# Designing a Minibinder Around a Strand Tryptophan

The site is built around a tryptophan. It sits in a strand of the target, a DUF1905 domain-containing protein from Acidobacteriaceae, with a glycine-proline-lysine loop on one side and a methionine on the other. Lysines and arginines ring this greasy center, so a binder here has to satisfy both oil and charge. The binder is an 83-residue helical minibinder.

Every structure and every effect described here is computed; nothing has been measured in a laboratory.

Target sequence: MKQEFKAVLVAKGPKGAWTYLSAPFDVQEVFGSKARVAVAGTINGFPFRNSLMPEGDGTHSMMVSKKLLAGAKAQAGDIVTVSLDRDEEERPVTVPEELQIALKKHSHAAALFATLTPSQKSEYADWVSSAKQAATQASRSAKAIEMLAAGKKHVR

Starting binder sequence: SREIERMVGELEGLFAETEREVRGDPPLYELYQEFRDTFEEAVAANREAEALGLRPEDAPGAFTLAEFQELYRALARFLRRAQ

The two are predicted to dock like this:
Amino acid sequence: MKQEFKAVLVAKGPKGAWTYLSAPFDVQEVFGSKARVAVAGTINGFPFRNSLMPEGDGTHSMMVSKKLLAGAKAQAGDIVTVSLDRDEEERPVTVPEELQIALKKHSHAAALFATLTPSQKSEYADWVSSAKQAATQASRSAKAIEMLAAGKKHVR
Amino acid sequence: SREIERMVGELEGLFAETEREVRGDPPLYELYQEFRDTFEEAVAANREAEALGLRPEDAPGAFTLAEFQELYRALARFLRRAQ
Repeated sequence: MKQEFKAVLVAKGPKGAWTYLSAPFDVQEVFGSKARVAVAGTINGFPFRNSLMPEGDGTHSMMVSKKLLAGAKAQAGDIVTVSLDRDEEERPVTVPEELQIALKKHSHAAALFATLTPSQKSEYADWVSSAKQAATQASRSAKAIEMLAAGKKHVR
Repeated sequence: SREIERMVGELEGLFAETEREVRGDPPLYELYQEFRDTFEEAVAANREAEALGLRPEDAPGAFTLAEFQELYRALARFLRRAQ
């Protein structure tokens, strides 16, 4: 669930070396995890990918790197406008070898595959990899190319 | 000091272990590098101060024992949670 909020940038750590902001919402309630949560969004309109880190007291914070501070034109002490959501792109999809080979031979299908969400890519990858034999994986990869060429985003 | 050198050795081990775990996660690896840079800068400043015969309180960028203990706790927390 996308979150939009204002937050104060706070200098923390030894000699104030690191800049943080606190999530003003319950991350477990909103994103479903008490642990580290990958997020992506903007600070003052400047895009970022980052992590919400648990503080041990039920709250989460985010370190704002020097690169991100520079891009957002902000510094510790500033109030910034944050927009973020959980970053699903941090779960790389392992594409089985036979599907990789098929995609390399079919640039149009490869382009369509690249536009799929991680969940959609996983459906194709898992279907191909669930076959134990390479010949079956090759056959399923060929069928995957046909489905992608037909504009199908989901495996039947 | 001996306590600081012990903490340095422990952090070097944690950084090495954590690097292997975060290498495949570019946003997290960027944070890791920033924390590592801070660590390396602190160690270098303390060693320079020692070479000049200066107390950490009197050397730019050097860390007193208390400051290094704070650094150690913050870095160890990040490194363990990034794993």

The tryptophan is the target's Trp18. In the starting model, the binder's helix 2 reaches it with Phe35 and Thr38, and helix 3 with Leu71, Ala74 and Leu75. Around it, the binder's Glu34 pairs with the target's Lys66, Glu67 with Lys15, and Arg77 with Glu55. Each trial below changes the parent sequence, meaning the best design up to that point.

## Trial 1: Glu30 to Asn, Phe78 to Tyr, Ala82 to Met

The replacements are asparagine in place of Glu30, tyrosine in place of Phe78 and methionine in place of Ala82. Glu30, on helix 2, only grazes the target's Ser65 and Lys67. Phe78, on helix 3, rests against the target's Met53, and Ala82 has no lasting contact.

Together they are predicted to be harmless, neither gain nor loss, and the parent sequence is kept. Asn30 hydrogen-bonds to the backbone of the target's Arg49. Tyr78 leaves Met53 for Trp18 and a hydrogen bond to Tyr20, while Met82 finds nothing. Contacts gained and lost may simply balance.

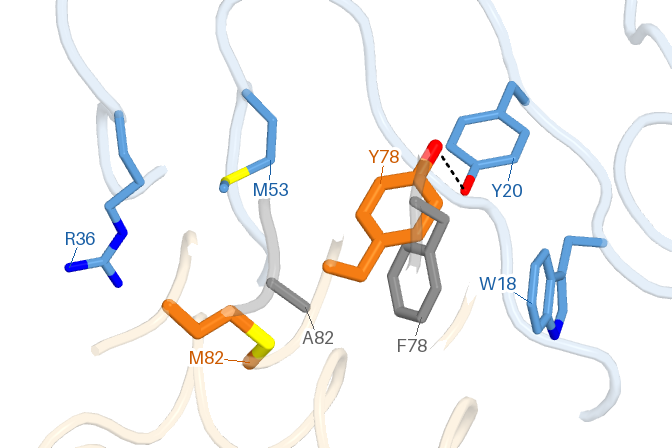
Tyrosine in place of Phe78 and methionine in place of Ala82, near the target's Trp18, Tyr20, Arg36 and Met53; old side chains are gray, new ones orange and target residues blue. Here and below, any dashes link polar atoms that lie close in one sampled model; a bond that most other predictions lack is treated as absent in the text.

## Trial 2: Glu34 to Lys, Glu70 to Phe, Leu75 to Ala

Here lysine goes in place of Glu34, phenylalanine in place of Glu70 and alanine in place of Leu75. Glu34 is the busiest: it touches the target's Met63 and Ser65, forms a salt bridge with Lys66 and hydrogen-bonds to that residue's backbone. Glu70 lies against the target's Pro14, and Leu75 against Trp18.

The set is predicted to be strongly harmful, so the parent sequence stands. The model no longer places the binder with confidence, and no new contacts can be read. A likely factor is Lys34, which would set a positive charge near the target's Lys66.

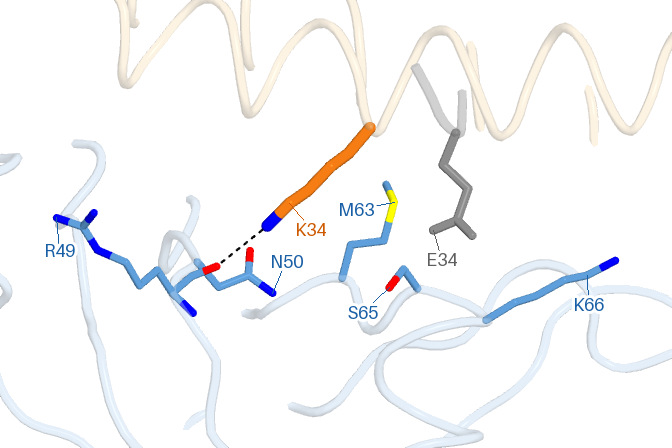
Lysine in place of Glu34, with the target's Arg49, Asn50, Met63, Ser65 and Lys66.

## Trial 3: Glu34 to Trp, Phe63 to Met, Arg77 to Lys

This trial puts tryptophan in place of Glu34, methionine in place of Phe63 and lysine in place of Arg77. Glu34 holds the target's Lys66 as before. Phe63, in the loop before helix 3, covers the target's Pro14 and Lys15, and Arg77 forms a salt bridge with Glu55.

A strongly harmful effect is predicted, and nothing is carried forward. Again there is no trustworthy placement to inspect. Trp34 cannot replace the negative charge facing Lys66, which probably contributes, though the three replacements are not separated.

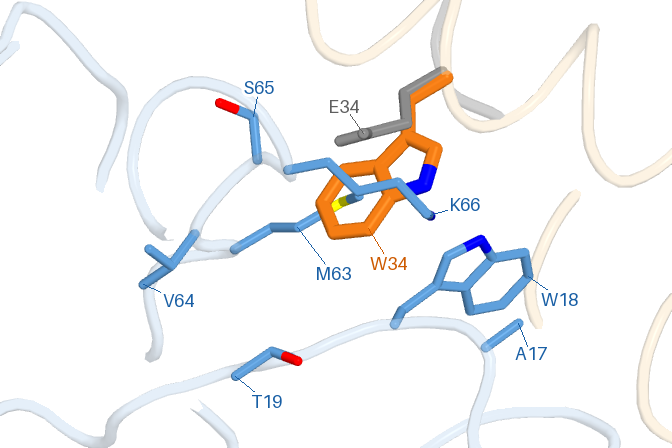
Tryptophan in place of Glu34, laid onto the earlier design's pose, with the target's Ala17, Trp18, Thr19, Met63, Val64, Ser65 and Lys66.

## Trial 4: Phe63 to Met, Glu67 to Arg, Leu71 to Glu

Methionine in place of Phe63 returns, joined by arginine in place of Glu67 and glutamate in place of Leu71. Phe63 covers the target's Pro14 and Lys15, Glu67 forms a salt bridge with Lys15, and Leu71 rests on Pro14 and Trp18.

These replacements are predicted to be strongly harmful, and the parent sequence is unchanged. The modelled complex is too uncertain to show what the new residues touch. Glu71 would bring a charge to the greasy surface of Trp18, a plausible part of the cost.

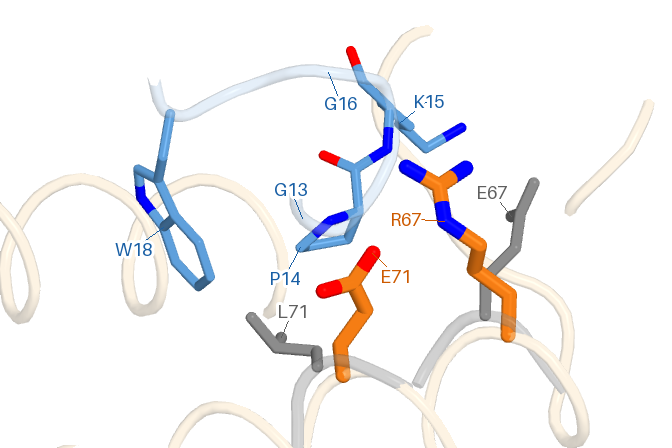
Glutamate in place of Leu71 and arginine in place of Glu67, laid onto the earlier design's pose, with the target's Gly13, Pro14, Lys15, Gly16 and Trp18.

## Trial 5: Glu30 to Asp, Phe35 to Ala, Glu67 to Lys

The edits are aspartate in place of Glu30, alanine in place of Phe35 and lysine in place of Glu67. Glu30 still only grazes the target's Ser65 and Lys67. Phe35 sits between the target's Trp18 and Met63, and Glu67 pairs with Lys15.

The prediction is strongly harmful, so all three are dropped. No reliable binding pose emerges. Lys67 would face the target's Lys15 with a matching charge, which may account for some of the loss.

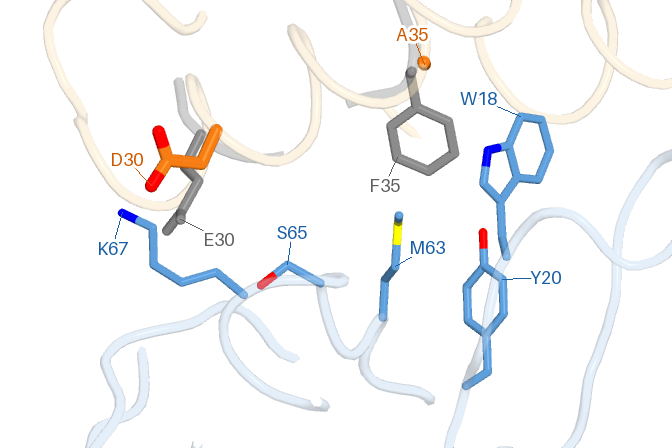
Alanine in place of Phe35 and aspartate in place of Glu30, laid onto the earlier design's pose, with the target's Trp18, Tyr20, Met63, Ser65 and Lys67.

## Trial 6: Glu70 to Thr, Ala74 to Phe, Phe78 to Ile

All three replacements fall on helix 3: threonine in place of Glu70, phenylalanine in place of Ala74 and isoleucine in place of Phe78. Glu70 touches the target's Pro14, Ala74 touches Trp18, and Phe78 touches Met53.

The set is predicted to be strongly helpful, and all three become part of the parent sequence. Phe74 now reaches the target's Lys12, Gly13, Trp18 and Tyr20. Thr70 touches Gly13 and Pro14, while Ile78 merely brushes Met53. The larger aromatic surface at 74 is the likeliest contributor, though no single edit is isolated.

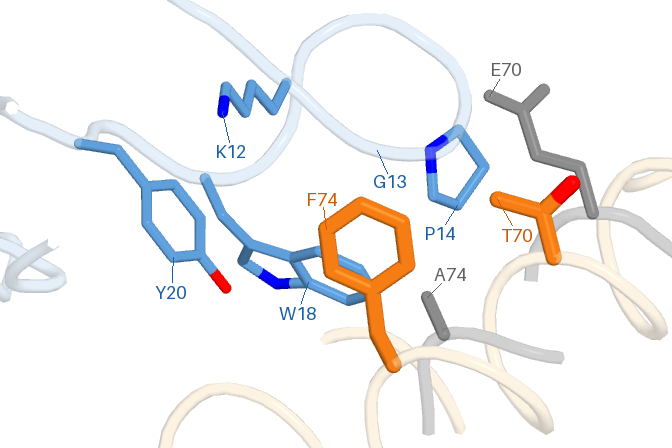
Phenylalanine in place of Ala74 and threonine in place of Glu70, with the old binder laid onto the new pose and the target's Lys12, Gly13, Pro14, Trp18 and Tyr20.

## Trial 7: Leu28 to Pro, Phe35 to Asp, Arg77 to Met

Proline goes in place of Leu28, aspartate in place of Phe35 and methionine in place of Arg77. Leu28 rests on the target's Arg36, Phe35 on Trp18 and Met63, and Arg77 pairs with Glu55.

Predicted to be strongly harmful, the set is set aside. The pose loses its confidence, leaving no contacts to compare. Asp35 would place a charge between Trp18 and Met63, two hydrophobic neighbors, and that probably hurts.

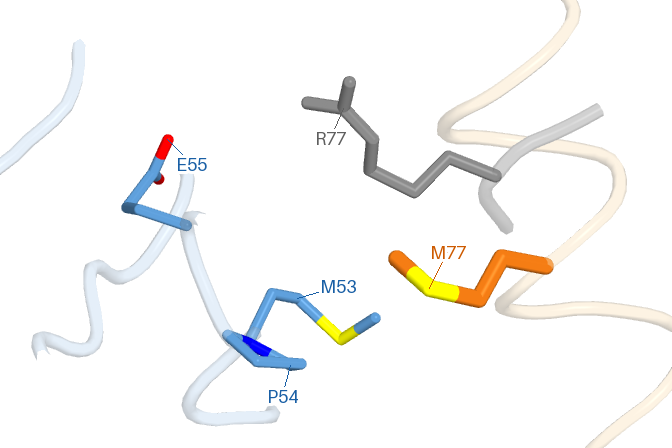
Methionine in place of Arg77, with the target's Met53, Pro54 and Glu55.

## Trial 8: Phe35 to Tyr, Thr70 to Glu, Ala82 to Ile

Tyrosine in place of Phe35 is tried with glutamate in place of Thr70 and isoleucine in place of Ala82. Phe35 touches the target's Trp18 and Met63, Thr70 touches Gly13 and Pro14, and Ala82 skims Arg36 and Thr117.

A strongly harmful effect is predicted; the parent sequence remains. Yet Tyr35 and Glu70 keep their predecessors' contacts, and Ile82 gains Met53. Phe74 loses Gly13, and Glu30 loses a hydrogen bond to Ser65. These modest shifts do not explain so large a drop.

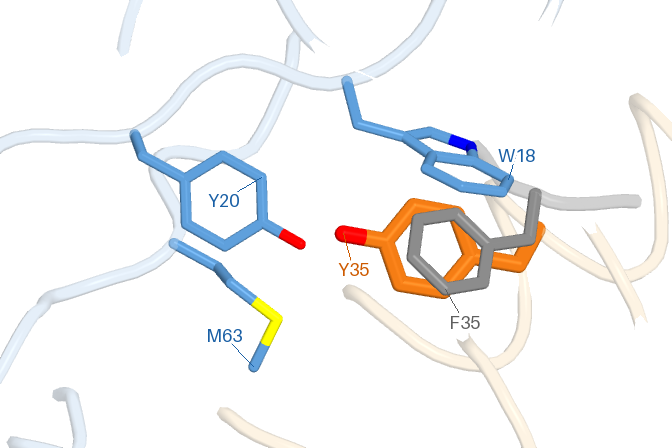
Tyrosine in place of Phe35, with the target's Trp18, Tyr20 and Met63.

## Trial 9: Asp25 to Glu, Glu67 to Asn, Thr70 to Asn

The replacements are glutamate in place of Asp25, asparagine in place of Glu67 and asparagine in place of Thr70. Asp25, in the loop before helix 2, forms a salt bridge with the target's Arg36. Glu67 touches Pro14 and pairs with Lys15, and Thr70 touches Gly13 and Pro14.

Together they are predicted to be strongly harmful and are not kept. The pose shifts. Glu25 loses its contact, Asn67 touches only Lys15, and Asn70 keeps both neighbors. Losing the negative charge at 67 is a reasonable suspect.

## Trial 10: Glu21 to Thr, Leu28 to Ser, Glu34 to Ile

Threonine goes in place of Glu21, serine in place of Leu28 and isoleucine in place of Glu34. Glu21, on helix 1, hydrogen-bonds to the target's Gln120 and His154. Leu28 rests on Arg36, and Glu34 holds Lys66.

This set, too, is predicted to be strongly harmful, and the parent sequence stays. Thr21 touches nothing lasting, Ser28 only skims Arg36 and Ser51, and Ile34 keeps Met63 and Ser65 without the salt bridge. The pose also shifts, costing Phe74 its contacts with Lys12, Gly13 and Tyr20. The missing charge at 34 may be part of the cause.

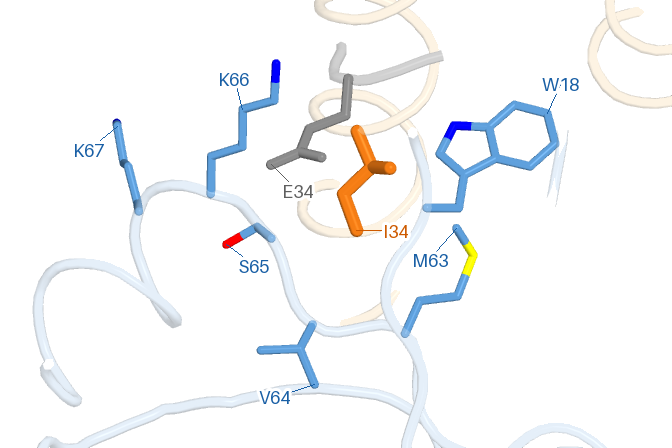
Isoleucine in place of Glu34, with the target's Trp18, Met63, Val64, Ser65, Lys66 and Lys67.

## Trial 11: Glu21 to Ala, Ile78 to Val, Ala82 to Val

Alanine goes in place of Glu21, valine in place of Ile78 and valine in place of Ala82. Glu21 holds the target's Gln120 and His154, Ile78 brushes Met53, and Ala82 skims Arg36 and Thr117.

The trio is predicted to be helpful, and all three replacements are carried forward. The contacts do not show why: Ala21 and Val78 have no steady partner, and Val82 only skims Arg36 and Met53.

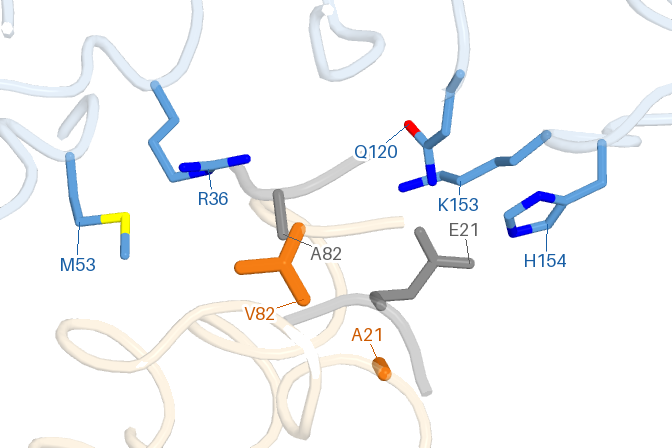
Alanine in place of Glu21 and valine in place of Ala82, with the target's Arg36, Met53, Gln120, Lys153 and His154.

## Trial 12: Leu31 to Ser, Glu67 to Thr, Phe74 to Trp

Serine goes in place of Leu31, threonine in place of Glu67 and tryptophan in place of Phe74. Leu31 rests on the target's Met63, Glu67 pairs with Lys15, and Phe74 spans Lys12, Gly13, Trp18 and Tyr20.

The outcome is predicted to be strongly harmful, with no change to the parent sequence. The binder's position cannot be modelled confidently. Thr67 lacks the charge that pairs with Lys15, one probable cost among three replacements.

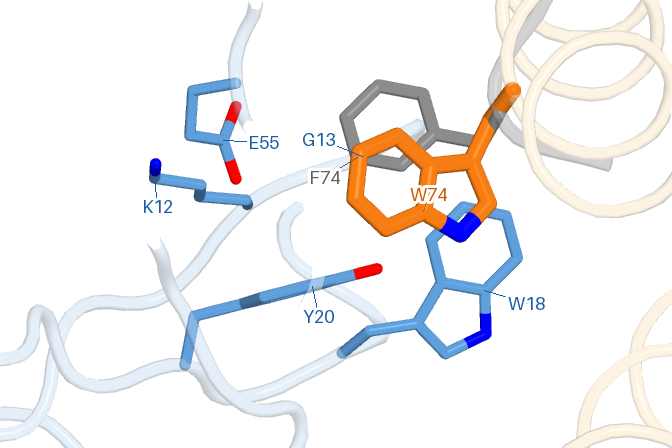
Tryptophan in place of Phe74, laid onto the earlier design's pose, with the target's Lys12, Gly13, Trp18, Tyr20 and Glu55.

## Trial 13: Pro27 to Trp, Glu34 to Trp, Thr70 to Leu

Tryptophan goes in place of both Pro27 and Glu34, and leucine in place of Thr70. Pro27, at the start of helix 2, touches the target's Arg49. Glu34 holds Lys66, and Thr70 touches Gly13 and Pro14.

These are predicted to be strongly harmful and go no further. Trp27 and Leu70 keep the old contacts. Trp34 spreads over Trp18, Met63, Val64 and Ser65, but gives up Lys66. More aromatic contact apparently does not repay the lost charge pair.

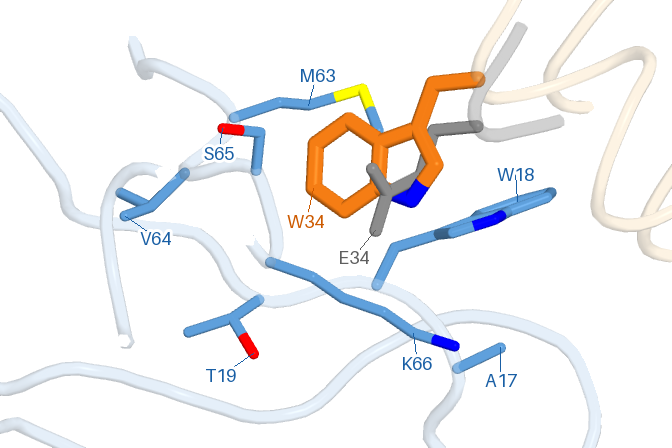
Tryptophan in place of Glu34, with the target's Ala17, Trp18, Thr19, Met63, Val64, Ser65 and Lys66.

## Trial 14: Asp25 to Ile, Leu71 to His, Arg77 to Tyr

Isoleucine goes in place of Asp25, histidine in place of Leu71 and tyrosine in place of Arg77. Asp25 now only skims the target's Arg36, Leu71 rests on Trp18, and Arg77 pairs with Glu55.

Strongly harmful is the prediction, and the parent sequence holds. Ile25 and His71 touch what their predecessors did. Tyr77 moves to Met53 and Pro54, bonding to the latter's backbone, but loses the salt bridge. Elsewhere, Glu34 loses its salt bridge with Lys66. Weakened charge pairing is the likeliest reason.

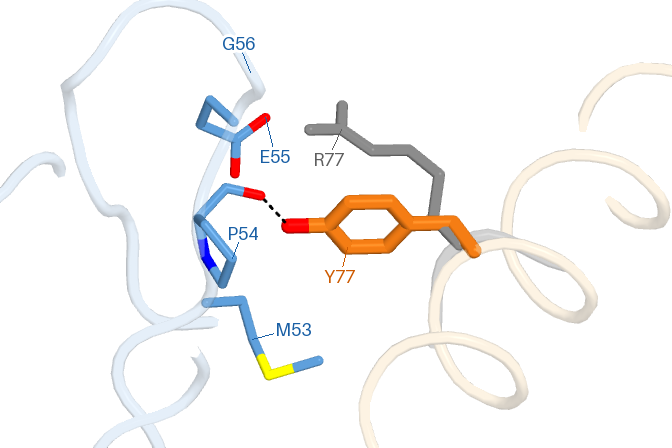
Tyrosine in place of Arg77, with the target's Met53, Pro54, Glu55 and Gly56.

## Trial 15: Gly13 to Ala, Thr70 to Glu, Phe74 to Ala

Alanine goes in place of the binder's own Gly13, glutamate in place of Thr70 and alanine in place of Phe74. The binder's Gly13, on helix 1, touches nothing on the target. Thr70 touches the target's Gly13 and Pro14, and Phe74 spans Lys12, Gly13, Trp18 and Tyr20.

The combination is predicted to be harmless, and the parent sequence is retained. Ala74 keeps only Trp18, Glu70 keeps both of its neighbors, and Glu30 gains a hydrogen bond to Ser65. One of the other changes may offset the lost aromatic surface.

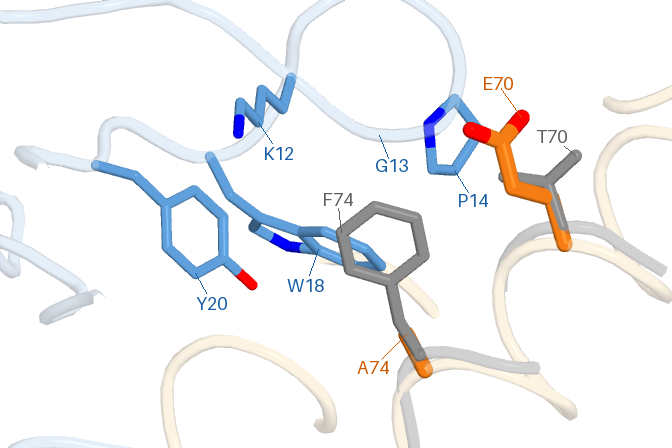
Alanine in place of Phe74 and glutamate in place of Thr70, with the target's Lys12, Gly13, Pro14, Trp18 and Tyr20.

## Trial 16: Leu31 to Ala, Glu34 to Tyr, Arg81 to Tyr

Alanine goes in place of Leu31, and tyrosine in place of both Glu34 and Arg81. Leu31 rests on the target's Met63, and Glu34 holds Lys66. Arg81, near the end of helix 3, touches Met53 and Pro54 and hydrogen-bonds to the backbone of Pro54.

The set is predicted to be strongly harmful and is discarded. Ala31 barely reaches Met63. Tyr34 touches Trp18, Met63, Ser65 and Lys66 and bonds to the backbone of Ala17, while Tyr81 loses its hydrogen bond. The absent charge opposite Lys66 again looks costly.

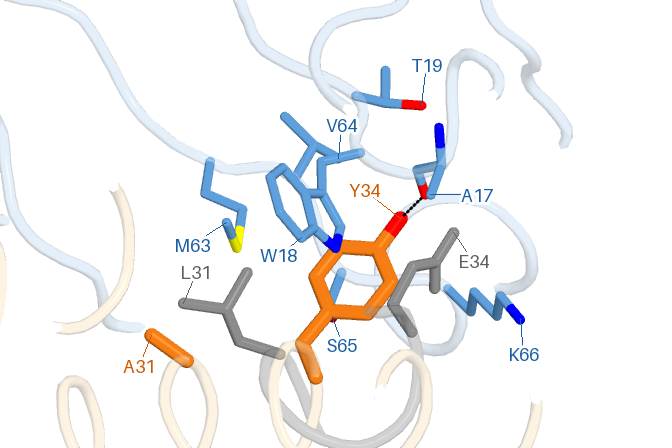
Tyrosine in place of Glu34 and alanine in place of Leu31, with the target's Ala17, Trp18, Thr19, Met63, Val64, Ser65 and Lys66.

## Trial 17: Thr70 to Glu, Leu71 to Val, Val78 to Phe

Glutamate goes in place of Thr70, valine in place of Leu71 and phenylalanine in place of Val78. Thr70 touches the target's Gly13 and Pro14, Leu71 rests on Trp18, and Val78 has no steady contact.

This set is predicted to be helpful, and all three enter the parent sequence. Glu70 and Val71 keep the old contacts, and Phe78 lies on Met53. Glu30 gains a hydrogen bond to Ser65, and Arg81's backbone gains one to Arg36. Added hydrophobic contact at 78 may help, but the edits are not separated.

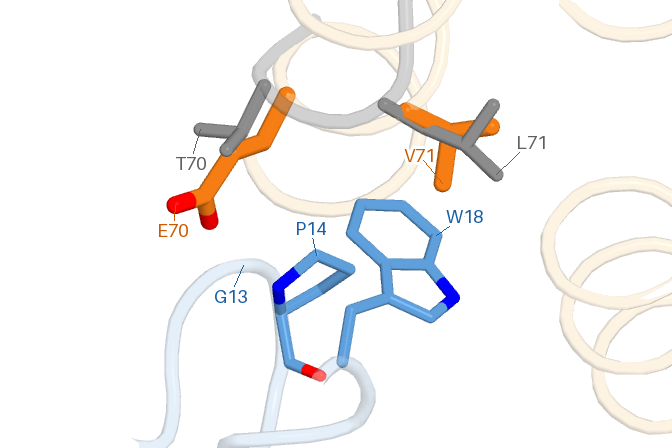
Glutamate in place of Thr70 and valine in place of Leu71, with the target's Gly13, Pro14 and Trp18.

## Trial 18: Leu28 to Asn, Phe63 to Trp, Glu70 to Phe

Asparagine goes in place of Leu28, tryptophan in place of Phe63 and phenylalanine in place of Glu70. Leu28 rests on the target's Arg36, Phe63 on Pro14 and Lys15, and Glu70 on Gly13 and Pro14.

The replacements are predicted to be plainly harmful, so the parent sequence is kept. Asn28 hydrogen-bonds to Ser51, Trp63 keeps only Pro14, and Phe70 touches Lys12 and Gly13. New salt bridges from Asp25 to Arg36 and Glu30 to Lys67 do not rescue the set. Weaker contact with Lys15, from both Trp63 and Glu67, may matter.

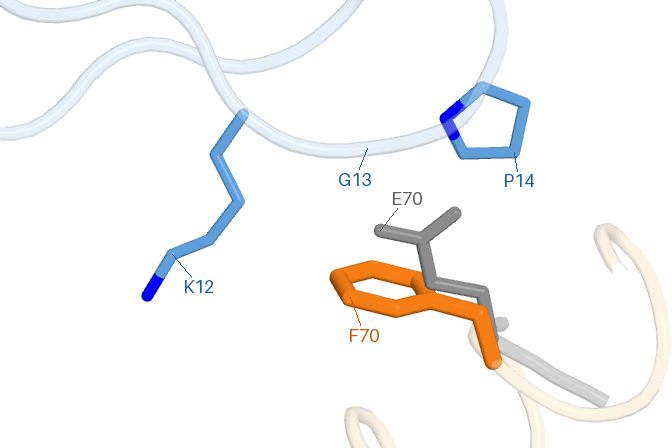
Phenylalanine in place of Glu70, with the old binder laid onto the new pose and the target's Lys12, Gly13 and Pro14.

## Trial 19: Ala62 to Gln, Phe63 to Glu, Phe74 to Val

Glutamine goes in place of Ala62, glutamate in place of Phe63 and valine in place of Phe74. Ala62's backbone hydrogen-bonds to the target's Lys15, Phe63 covers Pro14 and Lys15, and Phe74 spans Lys12, Gly13, Trp18 and Tyr20.

A plainly harmful effect is predicted, and none of the three is adopted. Gln62 and Glu63 have no steady contact, and Val74 keeps only Trp18. The smaller, non-aromatic side chain at 74 probably adds to the loss.

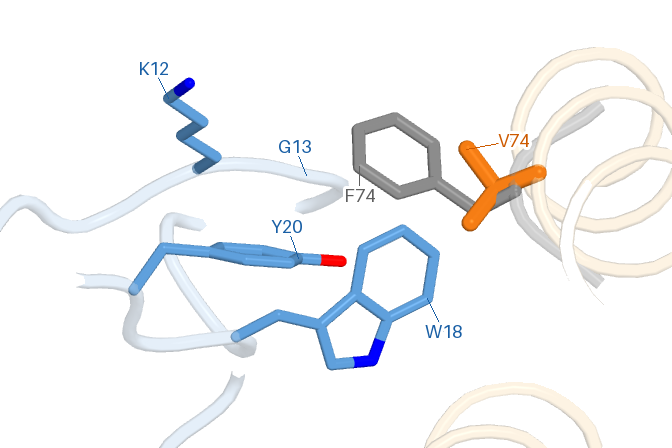
Valine in place of Phe74, with the target's Lys12, Gly13, Trp18 and Tyr20.

## The Best Design

The parent sequence left by Trial 17 is the overall best, predicted to be far better than the start. It differs from the start at four positions: Ala21, Val71, Phe74 and Val82. Positions 70 and 78 changed along the way and returned to glutamate and phenylalanine.

Final binder sequence: SREIERMVGELEGLFAETERAVRGDPPLYELYQEFRDTFEEAVAANREAEALGLRPEDAPGAFTLAEFQEVYRFLARFLRRVQ

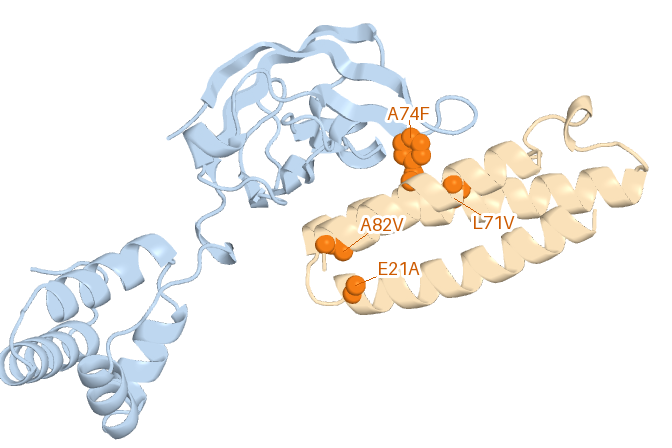
The whole final complex, with the target pale blue, the binder pale orange and the side chains that differ from the start shown as orange spheres.

## What This Target Wants From a Binder

The predictions favor a greasy center held in place by charge pairs. Nearly every lesson comes from replacements made in groups, so each carries some doubt.

At the center, Phe35 sits against the target's Trp18 and Met63. Alanine, aspartate and even tyrosine there all belong to strongly harmful sets, so phenylalanine is the safe choice. Position 74 favors phenylalanine, which reaches from Lys12 to Tyr20. Tryptophan and valine appear in harmful sets, although alanine was harmless alongside other changes. Position 71 suits a leucine or valine against Trp18; glutamate and histidine fared badly in company.

Around that center, the predictions favor acids at 34 and 67, facing the target's Lys66 and Lys15. Every set that replaced either acid was strongly harmful, whether the newcomer was positive, neutral or aromatic. Arg77, opposite Glu55, is also best left alone: lysine, methionine and tyrosine all came in strongly harmful sets, so positive charge alone may not be enough.

Phe63 should stay over Pro14 and Lys15, since no set containing methionine, tryptophan or glutamate there did well. Leu28 and Leu31 likewise look worth keeping as hydrophobic residues, on thinner evidence.

Some positions are more forgiving. Position 78 accepted tyrosine, isoleucine, valine and phenylalanine without a predicted loss. Position 70 took threonine or glutamate in helpful sets, whereas phenylalanine, leucine and asparagine appeared only in harmful ones. Ala21 and Val82 arrived in a helpful set, but their contacts do not say why.

The main things to avoid are charge against Trp18, lysine or arginine facing the target's lysines, and trading a charge pair for extra aromatic contact.